Side-chain changes in an antibody Fv designed against a Colletotrichum heterokaryon incompatibility protein

The target is a heterokaryon incompatibility protein from the fungus Colletotrichum, possibly a single domain of it. The site combines a helical segment with neighboring loops and strands, and presents acidic, polar and nonpolar side chains.

Target sequence: MEASYEYTSLPHSRATRLIRLYSDANKDAPLGCELREVSVDEPLPPYVALSYTWNGEEPSVKLKISASAGDDPAVTRILLITPNYAAALNVLRNSELVRQHELWVDAICINQACKDEKGAQVVMMATIYKEAEDVLIWLGSEWAPKT

Starting Fv: VH: EVQLQQSGPELVKPGASVKMSCKASGYTFTYYYMHWVKQKPGQGLEWIGYIDPKTGDTKYNEKFKGKATLTSDKSSSTAYMELSSLTSEDSAVYYCARGLPFRYWGQGTLVTVSA VL: DIVMTQSPATLSVTPGDRVSLSCRASQSVSFELHWYRQKSHESPRLLIKYTNLLSSGIPSRFSGSGSGSDFTLSINSVEPEDVGVYYCQNTFGGSYTFGSGTKLEIK

Backbone model:
């Protein structure tokens, strides 16, 4: 049973979300992740921020979001992402970098349908990138570190 | 300041076992994997395995499966490695390192296996 | 298993020289290549992470380049304190294999 993922409101303006991307030995397996809220005012787990060049695609690829405690486990929550993002995540999902780090991705970590949250998160982006362990840039067919 | 303090040197006989420790401070212990690395005298570095202190999950280099056992204790922020059935080939310095990447290393524990 | 091959095995230089140390992987490791220096009787020290990112506190004379299976560590003006053994390490696909090392000596 599949349903659209519904974001809960962030508790305050200094909060954001991080993902833990699931690995899978089957390269054709659907993408999946856990999504959780964090505050930049508290100790943060190690995370890497992902960056990409916009290419005009529409979201069309399913990303499975794992159920939170208290959710109905029979319902699979889906977030749509662009094919370019899906390709980028497929390259990373079995790397040791994502096994040992959480990720920040604006297309996933920000509720893009909520204009108030989106505005608050844009203000936060300098802090989010500053607190990341590293930043990676998707170049269309490969990831590269950003200095 | 992040520190990894390892236990002192060990002089042991062939066939015995040894358990060494790596005590972490200056960061949230469960946020980072702990890795272990072997270096025989005058030789290079060889990865042994890791433990995720949050879950207890481990991964080993195939060469060290059955030789090394990795554990950790969240309450003391300490990772442990036990080496079993020691031979002269196990004489080395053993490092713990916080990953990934391996930014912080312990000072090393010297293990000498002699008859 | 991914084999990491470093060359040369030993490099003798004069302070101020620019040097390049080579690391080759037996298959692509993407960008997941790191460099360490180990001084005599010390723990290894991370210099470069993820191909070209300078680790905190490392002098800017160190740089990394390359991709896939062919990587280079450069020191643009060697100082006496740079003496030691340099190791590359891949972390691709659950491999944590180190290279055999390059010993840097001062003449």
């Amino acid at each position: 049973m599949e349903a659209s993922y519904e974001y809960t409101s962030l508790p305050h303006s200094r909060a954001t979300r991080l993902i833990r991307l699931y690995s899978d030995a089957n390269k054709d397996a659907p993408l999946g992740c856990e999504l959780r809220e964090v505050s930049v005012d508290e100790p943060l787990p190690p995370y890497v921020a992902l960056s990409y060049t916009w290419n005009g695609e529409e979201p069309s690829v399913k990303l499975k979001i794992s159920a939170s405690a208290g959710d109905d486990p029979a319902v699979t929550r889906i977030l749509l992402i662009t094919p370019n993002y899906a390709a980028a995540l497929n390259v990373l999902r079995n790397s040791e970098l994502v096994r040992q780090h959480e990720l920040w991705v604006d297309a996933i970590c920000i509720n893009q349908a909520c204009k108030d949250e989106k505005g608050a998160q844009v203000v936060m982006m300098a802090t989010i990138y500053k607190e990341a362990e590293d930043v990676l840039i998707w170049l269309g067919s490969e990831w590269a570190p950003k200095t | 300041e992040v520190q990894l303090q390892q236990s002192g040197p060990e002089l042991v006989k062939p066939g015995a076992s040894v358990k060494m420790s790596c005590k972490a401070s200056g960061y949230t212990f469960t946020y980072y994997y702990m890795h272990w690395v072997k270096q025989k005298p005058g030789q290079g570095l060889e990865w042994i395995g890791y433990i995720d202190p949050k879950t207890g999950d481990t991964k080993y280099n195939e060469k060290f499966k059955g030789k090394a056992t990795l554990t950790s204790d969240k309450s003391s922020s300490t990772a442990y490695m036990e080496l079993s059935s020691l031979t002269s080939e196990d004489s080395a310095v053993y490092y713990c390192a916080r990953g990934l990447p391996f930014r912080y290393w312990g000072q090393g524990t010297l293990v000498t296996v002699s008859a | 298993d991914i084999v990491m091959t470093q060359s040369p095995a030993t490099l003798s230089v004069t302070p101020g020289d620019r040097v390049s140390l080579s690391c080759r992987a037996s298959q692509s490791v993407s960008f997941e290549l790191h460099w360490y220096r180990q001084k005599s009787h010390e723990s290894p020290r991370l210099l470069i992470k993820y191909t070209n990112l300078l680790s905190s506190g490392i002098p800017s004379r160190f740089s990394g380049s390359g991709s896939g299976s062919d990587f280079t560590l450069s020191i643009n003006s060697v100082e006496p304190e740079d003496v030691g053994v340099y190791y590359c390490q891949n972390t691709f696909g659950g491999s944590y294999t180190f290279g055999s090392g390059t010993k840097l000596e001062i003449k």

Numbering is sequential along each chain. All structures and outcomes come from computational prediction, and none has been checked by experiment. Each variant is compared with the baseline, the best design up to that point, which is initially the starting Fv.

1. Arginine in place of heavy-chain Tyr50 (CDR-H2), with proline in place of light-chain Glu32 (CDR-L1), comes out far behind in the prediction. Both original residues only graze the region around target Glu96, and the variant cannot be placed reliably. Such light contacts do not explain the loss, although proline may distort its loop.

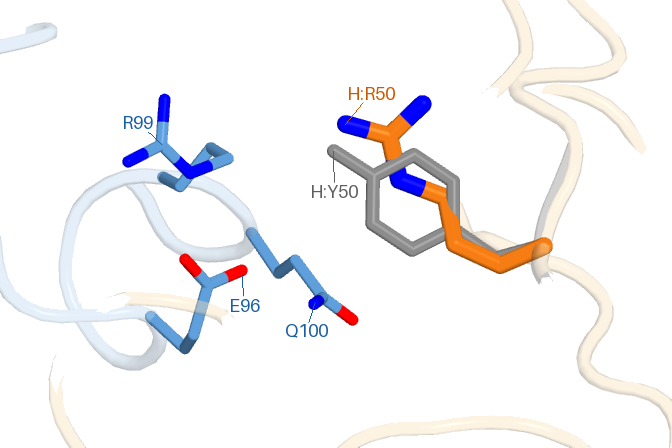
Arginine (orange) in place of heavy-chain Tyr50 (gray), laid onto the earlier design's pose, with target Glu96, Arg99 and Gln100 in blue. Throughout, dashed lines are the polar contacts of just the one model drawn; the text goes by what most predictions agree on, which may be fewer bonds.

2. Isoleucine in place of heavy-chain Tyr32 (CDR-H1) and histidine in place of light-chain Gly94 (CDR-L3) are computed to be strongly unfavorable. In the baseline, the tyrosine rests on target Pro46 and hydrogen-bonds to target Glu133, while the glycine backbone bonds to target Glu96. No dependable complex emerges; isoleucine lacks the hydroxyl, and histidine may not fit where glycine does.

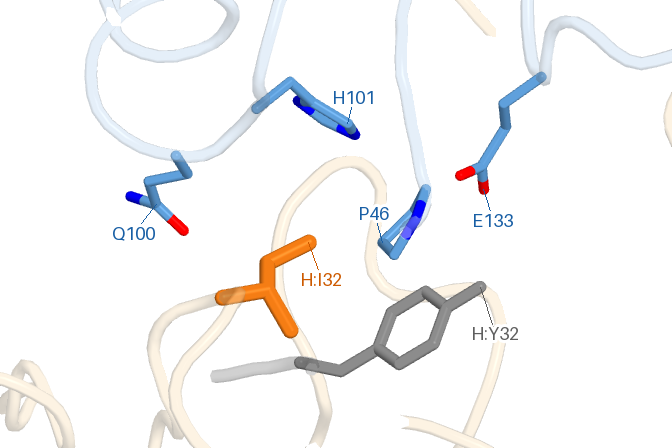
Isoleucine in place of heavy-chain Tyr32, with target Pro46 and Glu133.

3. Aspartate in place of heavy-chain Tyr31 (CDR-H1) and serine in place of light-chain Asn52 (CDR-L2) are predicted to be harmless but bring no gain, and are not kept. The tyrosine lies along target Pro43 to Pro46, whereas aspartate touches only Pro46; serine, like asparagine, skims target Pro145. Hydrogen bonds elsewhere to target Gln100 and His101 also disappear, so the contacts leave the even result unexplained.

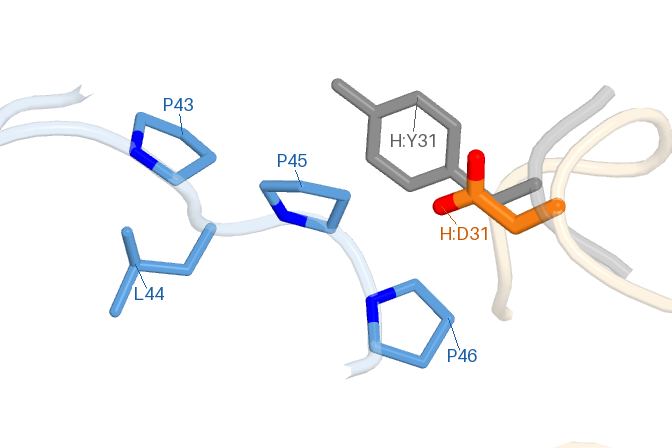
Aspartate in place of heavy-chain Tyr31, with target Pro43 to Pro46.

4. Arginine in place of heavy-chain Tyr31, with tyrosine in place of light-chain Gly94, is expected to reduce affinity sharply. The variant has no reliable placement. Since the heavy-chain tyrosine appears dispensable in variant 3, a ring replacing the glycine beside target Glu96 is a plausible cause, though arginine may also contribute.

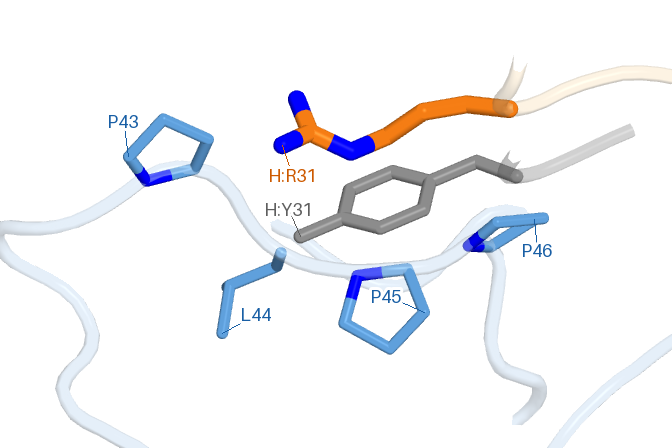
Arginine in place of heavy-chain Tyr31, with target Pro43 to Pro46.

5. Tyrosine in place of light-chain Lys49 (framework) and histidine in place of light-chain Tyr96 (CDR-L3) are predicted to be very harmful. The baseline lysine forms a salt bridge with target Asp134, and the baseline tyrosine hydrogen-bonds to target Glu96 and Gln100. Removing the charge or shortening the aromatic side chain may be why the binding geometry becomes uncertain.

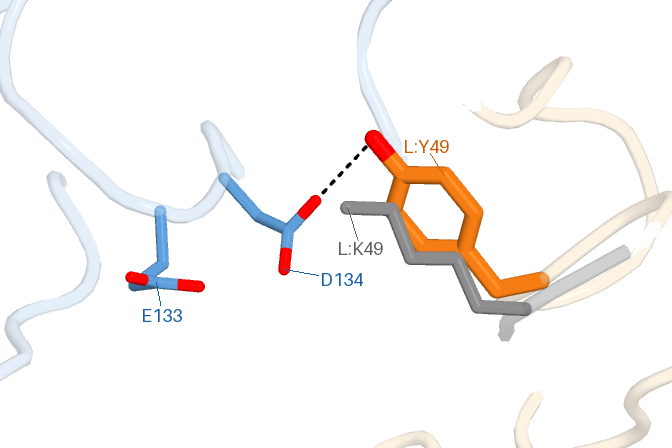
Tyrosine in place of light-chain Lys49, with target Glu133 and Asp134.

6. With glutamine in place of heavy-chain Tyr31 and threonine in place of heavy-chain Leu100 (CDR-H3), the design falls far behind in the prediction. Leucine lies against target Glu96 and Gln100, and its backbone bonds to target Gln100 and His101. The shorter, β-branched threonine may disturb this arrangement, but no trustworthy structure is available to show it.

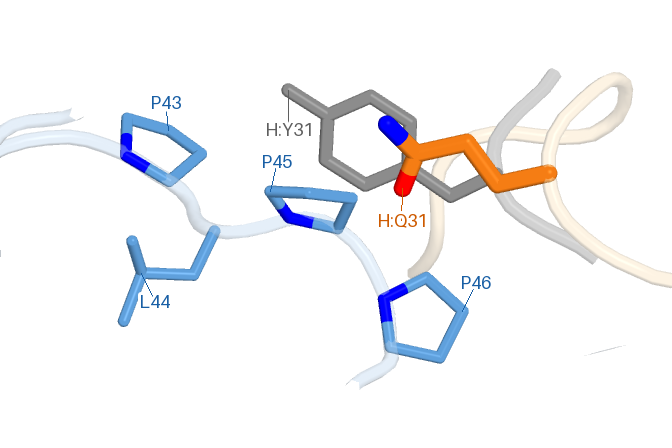
Glutamine in place of heavy-chain Tyr31, with target Pro43 to Pro46.

7. Arginine in place of heavy-chain Lys59 (CDR-H2), with glutamate in place of heavy-chain Leu100, is computed to be highly unfavorable. Arginine gains a salt bridge to target Glu96 where lysine has no lasting contact. Glutamate keeps contact with target Gln100 but loses target Glu96 and His101, and heavy-chain His35 no longer bonds to target Gln100. An acid near this acidic surface probably costs more than the bridge returns.

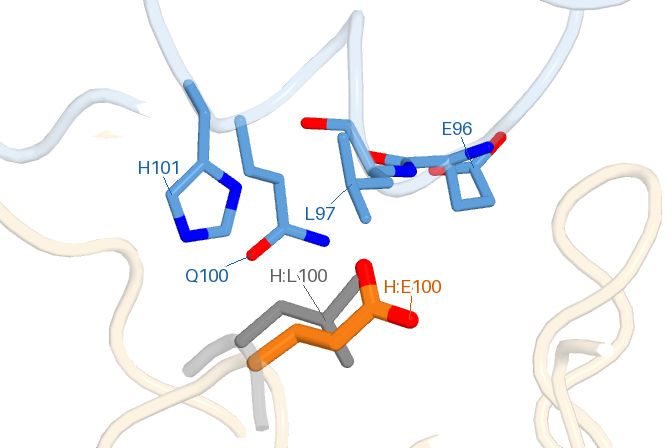
Glutamate in place of heavy-chain Leu100, with target Glu96, Gln100 and His101.

8. Lysine in place of heavy-chain Tyr33 (CDR-H1) and tyrosine in place of light-chain Phe31 (CDR-L1) are expected to reduce affinity greatly. The original heavy-chain ring meets target Gln100, and the phenylalanine sits among target Leu92, Leu97, Leu136, Trp143 and Pro145. The complex is left poorly defined, perhaps because a hydroxyl suits that nonpolar patch badly, or because lysine cannot replace a flat ring.

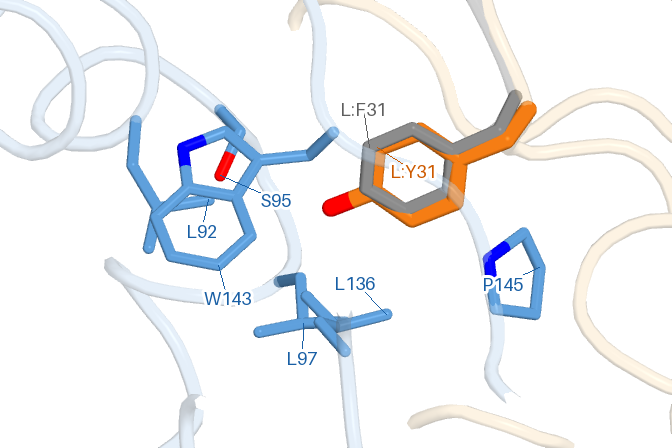
Tyrosine in place of light-chain Phe31, with target Leu92, Leu97, Leu136, Trp143 and Pro145.

9. Isoleucine in place of light-chain Thr91 and lysine in place of light-chain Tyr96, both in CDR-L3, are predicted to be severely harmful. Threonine only brushes target Glu96, while tyrosine both covers it and bonds to it. Lysine could in principle pair with that acid, yet no credible placement results, suggesting that shape matters here.

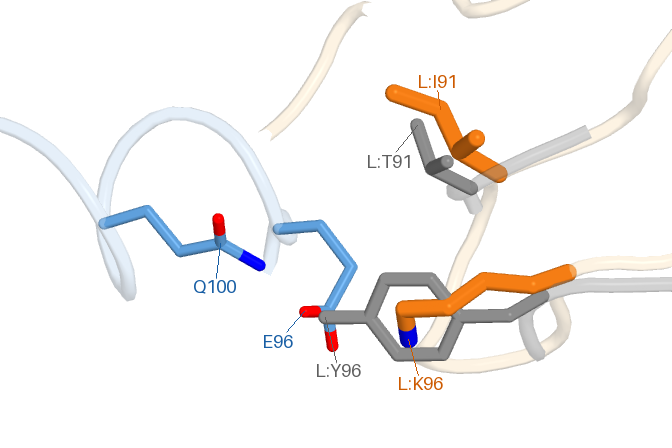
Lysine in place of light-chain Tyr96 and isoleucine in place of light-chain Thr91, with target Glu96 and Gln100.

10. Phenylalanine in place of both heavy-chain Leu100 and light-chain Leu53 (CDR-L2) comes out far behind in the prediction. The light-chain leucine contacts target Asp134, Pro145 and Thr147. Either larger ring could crowd the interface, though the structure is too uncertain to say which. The starting Fv remains the baseline.

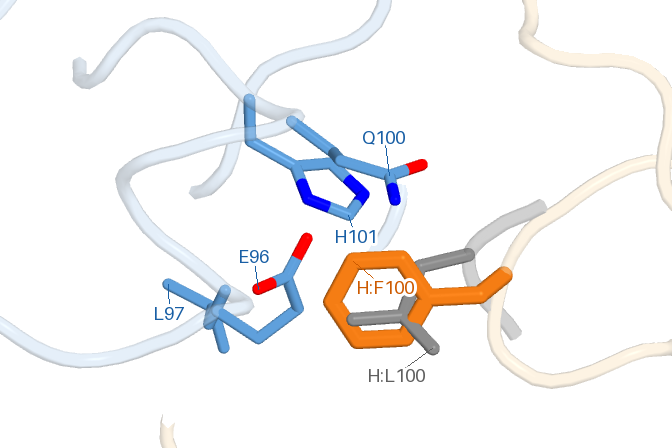
Phenylalanine in place of heavy-chain Leu100, with target Glu96, Gln100 and His101.

11. Phenylalanine in place of heavy-chain Tyr33 and tyrosine in place of light-chain Phe92 (CDR-L3) are computed to be favorable, and both enter the baseline. The heavy-chain ring stays against target Gln100 without its hydroxyl, and neither light-chain residue touches the target consistently. Backbone hydrogen bonds to target Glu96 and Gln100 are lost elsewhere, so the contacts do not account for the gain.

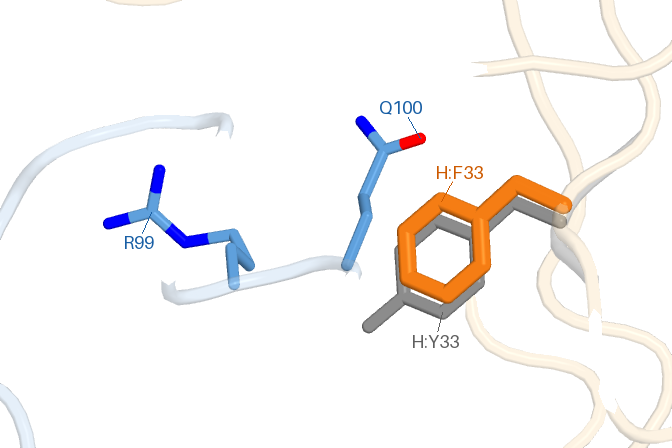
Phenylalanine in place of heavy-chain Tyr33, with target Arg99 and Gln100.

12. Isoleucine in place of light-chain Thr51 and histidine in place of light-chain Leu53, both in CDR-L2, are expected to enhance affinity and are carried forward. Histidine preserves leucine's packing against target Asp134 and Pro145 while adding hydrogen bonds to that aspartate and the target Lys146 backbone. Heavy-chain Pro101 also gains contact with target Glu133. Neither threonine nor isoleucine makes steady contact, leaving histidine the likelier, though unproven, contributor.

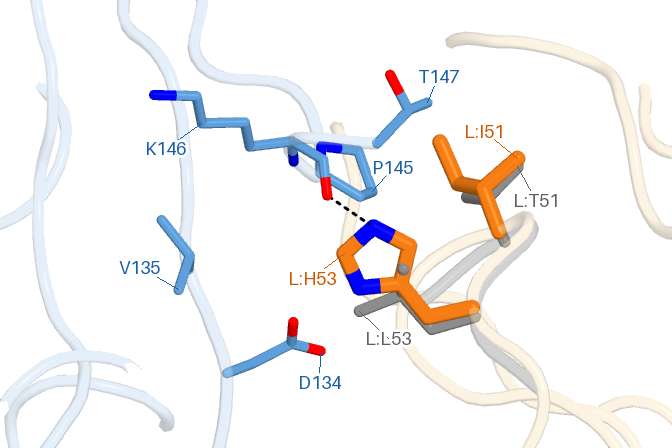
Histidine in place of light-chain Leu53 and isoleucine in place of light-chain Thr51, with target Asp134, Pro145 and Lys146.

13. Glycine in place of heavy-chain Pro101 (CDR-H3), with leucine back in place of light-chain His53, is predicted to be very harmful and is dropped. Leucine forfeits the hydrogen bonds to target Asp134 and Lys146, and glycine loses proline's contact with target Glu133. The backbone bond from heavy-chain Leu100 to target His101 also goes, possibly because glycine loosens the loop.

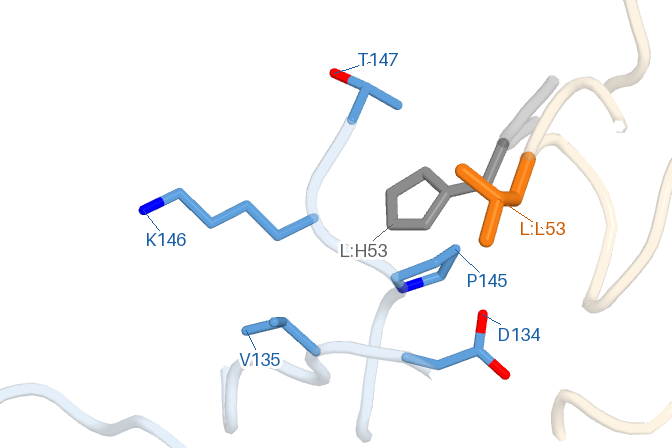
Leucine in place of light-chain His53, with target Asp134, Pro145 and Lys146.

14. Histidine in place of heavy-chain Tyr32 and methionine in place of light-chain Phe31 come out behind in the prediction, so the baseline stands. Histidine retains the contact with target Pro46. Phenylalanine reaches target Leu92, Leu97, Leu136 and Trp143, but methionine reaches only the tryptophan, making lost nonpolar packing the probable cause.

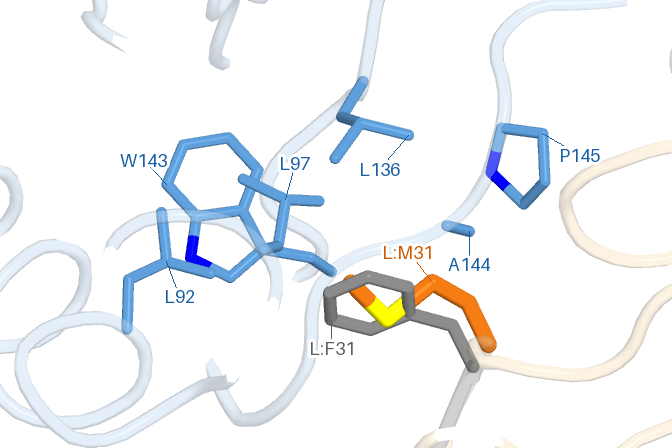
Methionine in place of light-chain Phe31, with target Leu92, Leu97, Leu136 and Trp143.

15. Proline in place of light-chain Gly94 and phenylalanine in place of light-chain Tyr96 are predicted to be helpful and join the baseline. Phenylalanine still lies against target Glu96 but gives up tyrosine's hydrogen bonds to it and to target Gln100. The glutamate instead gains a salt bridge with heavy-chain Lys59 and packing from heavy-chain Tyr50, which may compensate. Proline lacks even glycine's faint target contact but may stiffen CDR-L3.

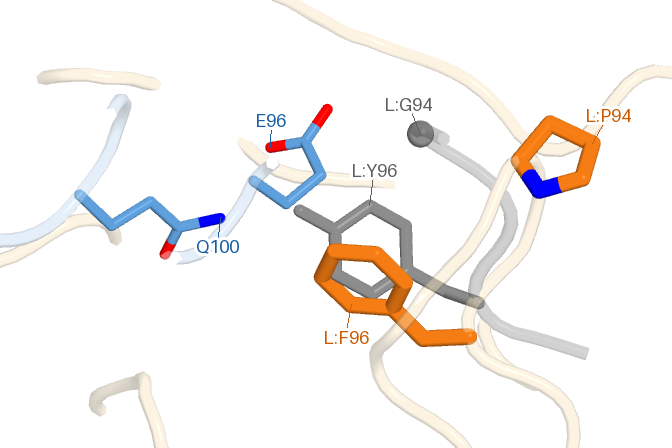
Phenylalanine in place of light-chain Tyr96 and proline in place of light-chain Gly94, with target Glu96 and Gln100.

16. Serine in place of heavy-chain Phe33, with tyrosine in place of light-chain Ile51, is computed to be unfavorable and is not retained. Serine trades ring packing against target Arg99 and Gln100 for a hydrogen bond to the glutamine, which loses its bond to heavy-chain His35. Both light-chain residues touch target Pro145, so the missing heavy-chain ring seems the likelier cause.

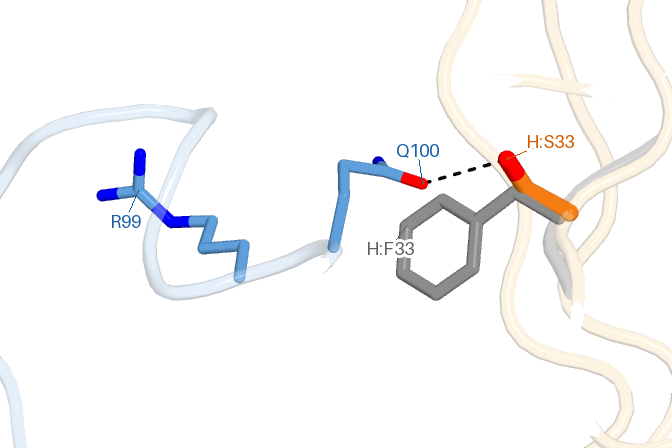
Serine in place of heavy-chain Phe33, with target Arg99 and Gln100.

17. Tyrosine in place of heavy-chain Phe33 and glycine in place of light-chain Pro94, both reversions, are expected to reduce affinity and are set aside. Tyrosine keeps the ring contacts and adds a hydrogen bond to the target Arg99 backbone, while glycine grazes target Glu96. That glutamate loses its salt bridge to heavy-chain Lys59, which may outweigh the added bond.

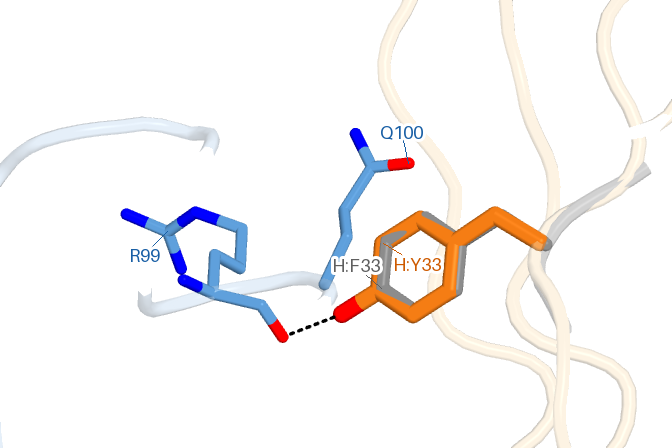
Tyrosine in place of heavy-chain Phe33, with target Arg99 and Gln100.

The best design is variant 15, which comes out far ahead of the starting Fv in the prediction and has a confidently modelled interface. It carries heavy-chain Phe33 and light-chain Ile51, His53, Tyr92, Pro94 and Phe96.

Final Fv: VH: EVQLQQSGPELVKPGASVKMSCKASGYTFTYYFMHWVKQKPGQGLEWIGYIDPKTGDTKYNEKFKGKATLTSDKSSSTAYMELSSLTSEDSAVYYCARGLPFRYWGQGTLVTVSA VL: DIVMTQSPATLSVTPGDRVSLSCRASQSVSFELHWYRQKSHESPRLLIKYINHLSSGIPSRFSGSGSGSDFTLSINSVEPEDVGVYYCQNTYGPSFTFGSGTKLEIK

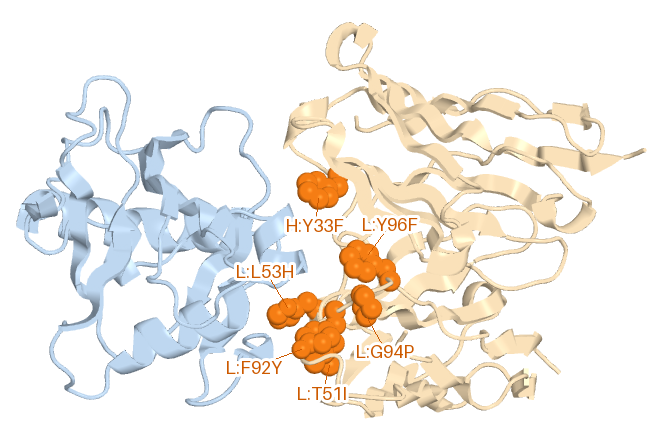
The final complex, with the target pale blue, the binder pale orange and the side chains that differ from the start as orange spheres.

Because every change is paired with another, preferences at single positions are inferences. On the light chain, the predictions favor Phe31 on the nonpolar patch around target Leu97, Leu136 and Trp143, with light-chain Tyr50 packing alongside. Near target Glu133 and Asp134 they favor a positive charge and a hydrogen-bonding ring, supplied by light-chain Lys49 and His53. Around target Glu96 to His101 they favor hydroxyl-free rings at heavy-chain 33 and light-chain 96, leucine at heavy-chain 100, and heavy-chain His35 and Lys59 as polar partners. Prolines at heavy-chain 101 and light-chain 94 may hold the loops in shape. The predictions disfavor designs with an acidic, β-branched or aromatic residue at heavy-chain 100, tyrosine or methionine at light-chain 31, an aromatic ring at light-chain 94, or no six-membered ring at heavy-chain 33 or light-chain 96.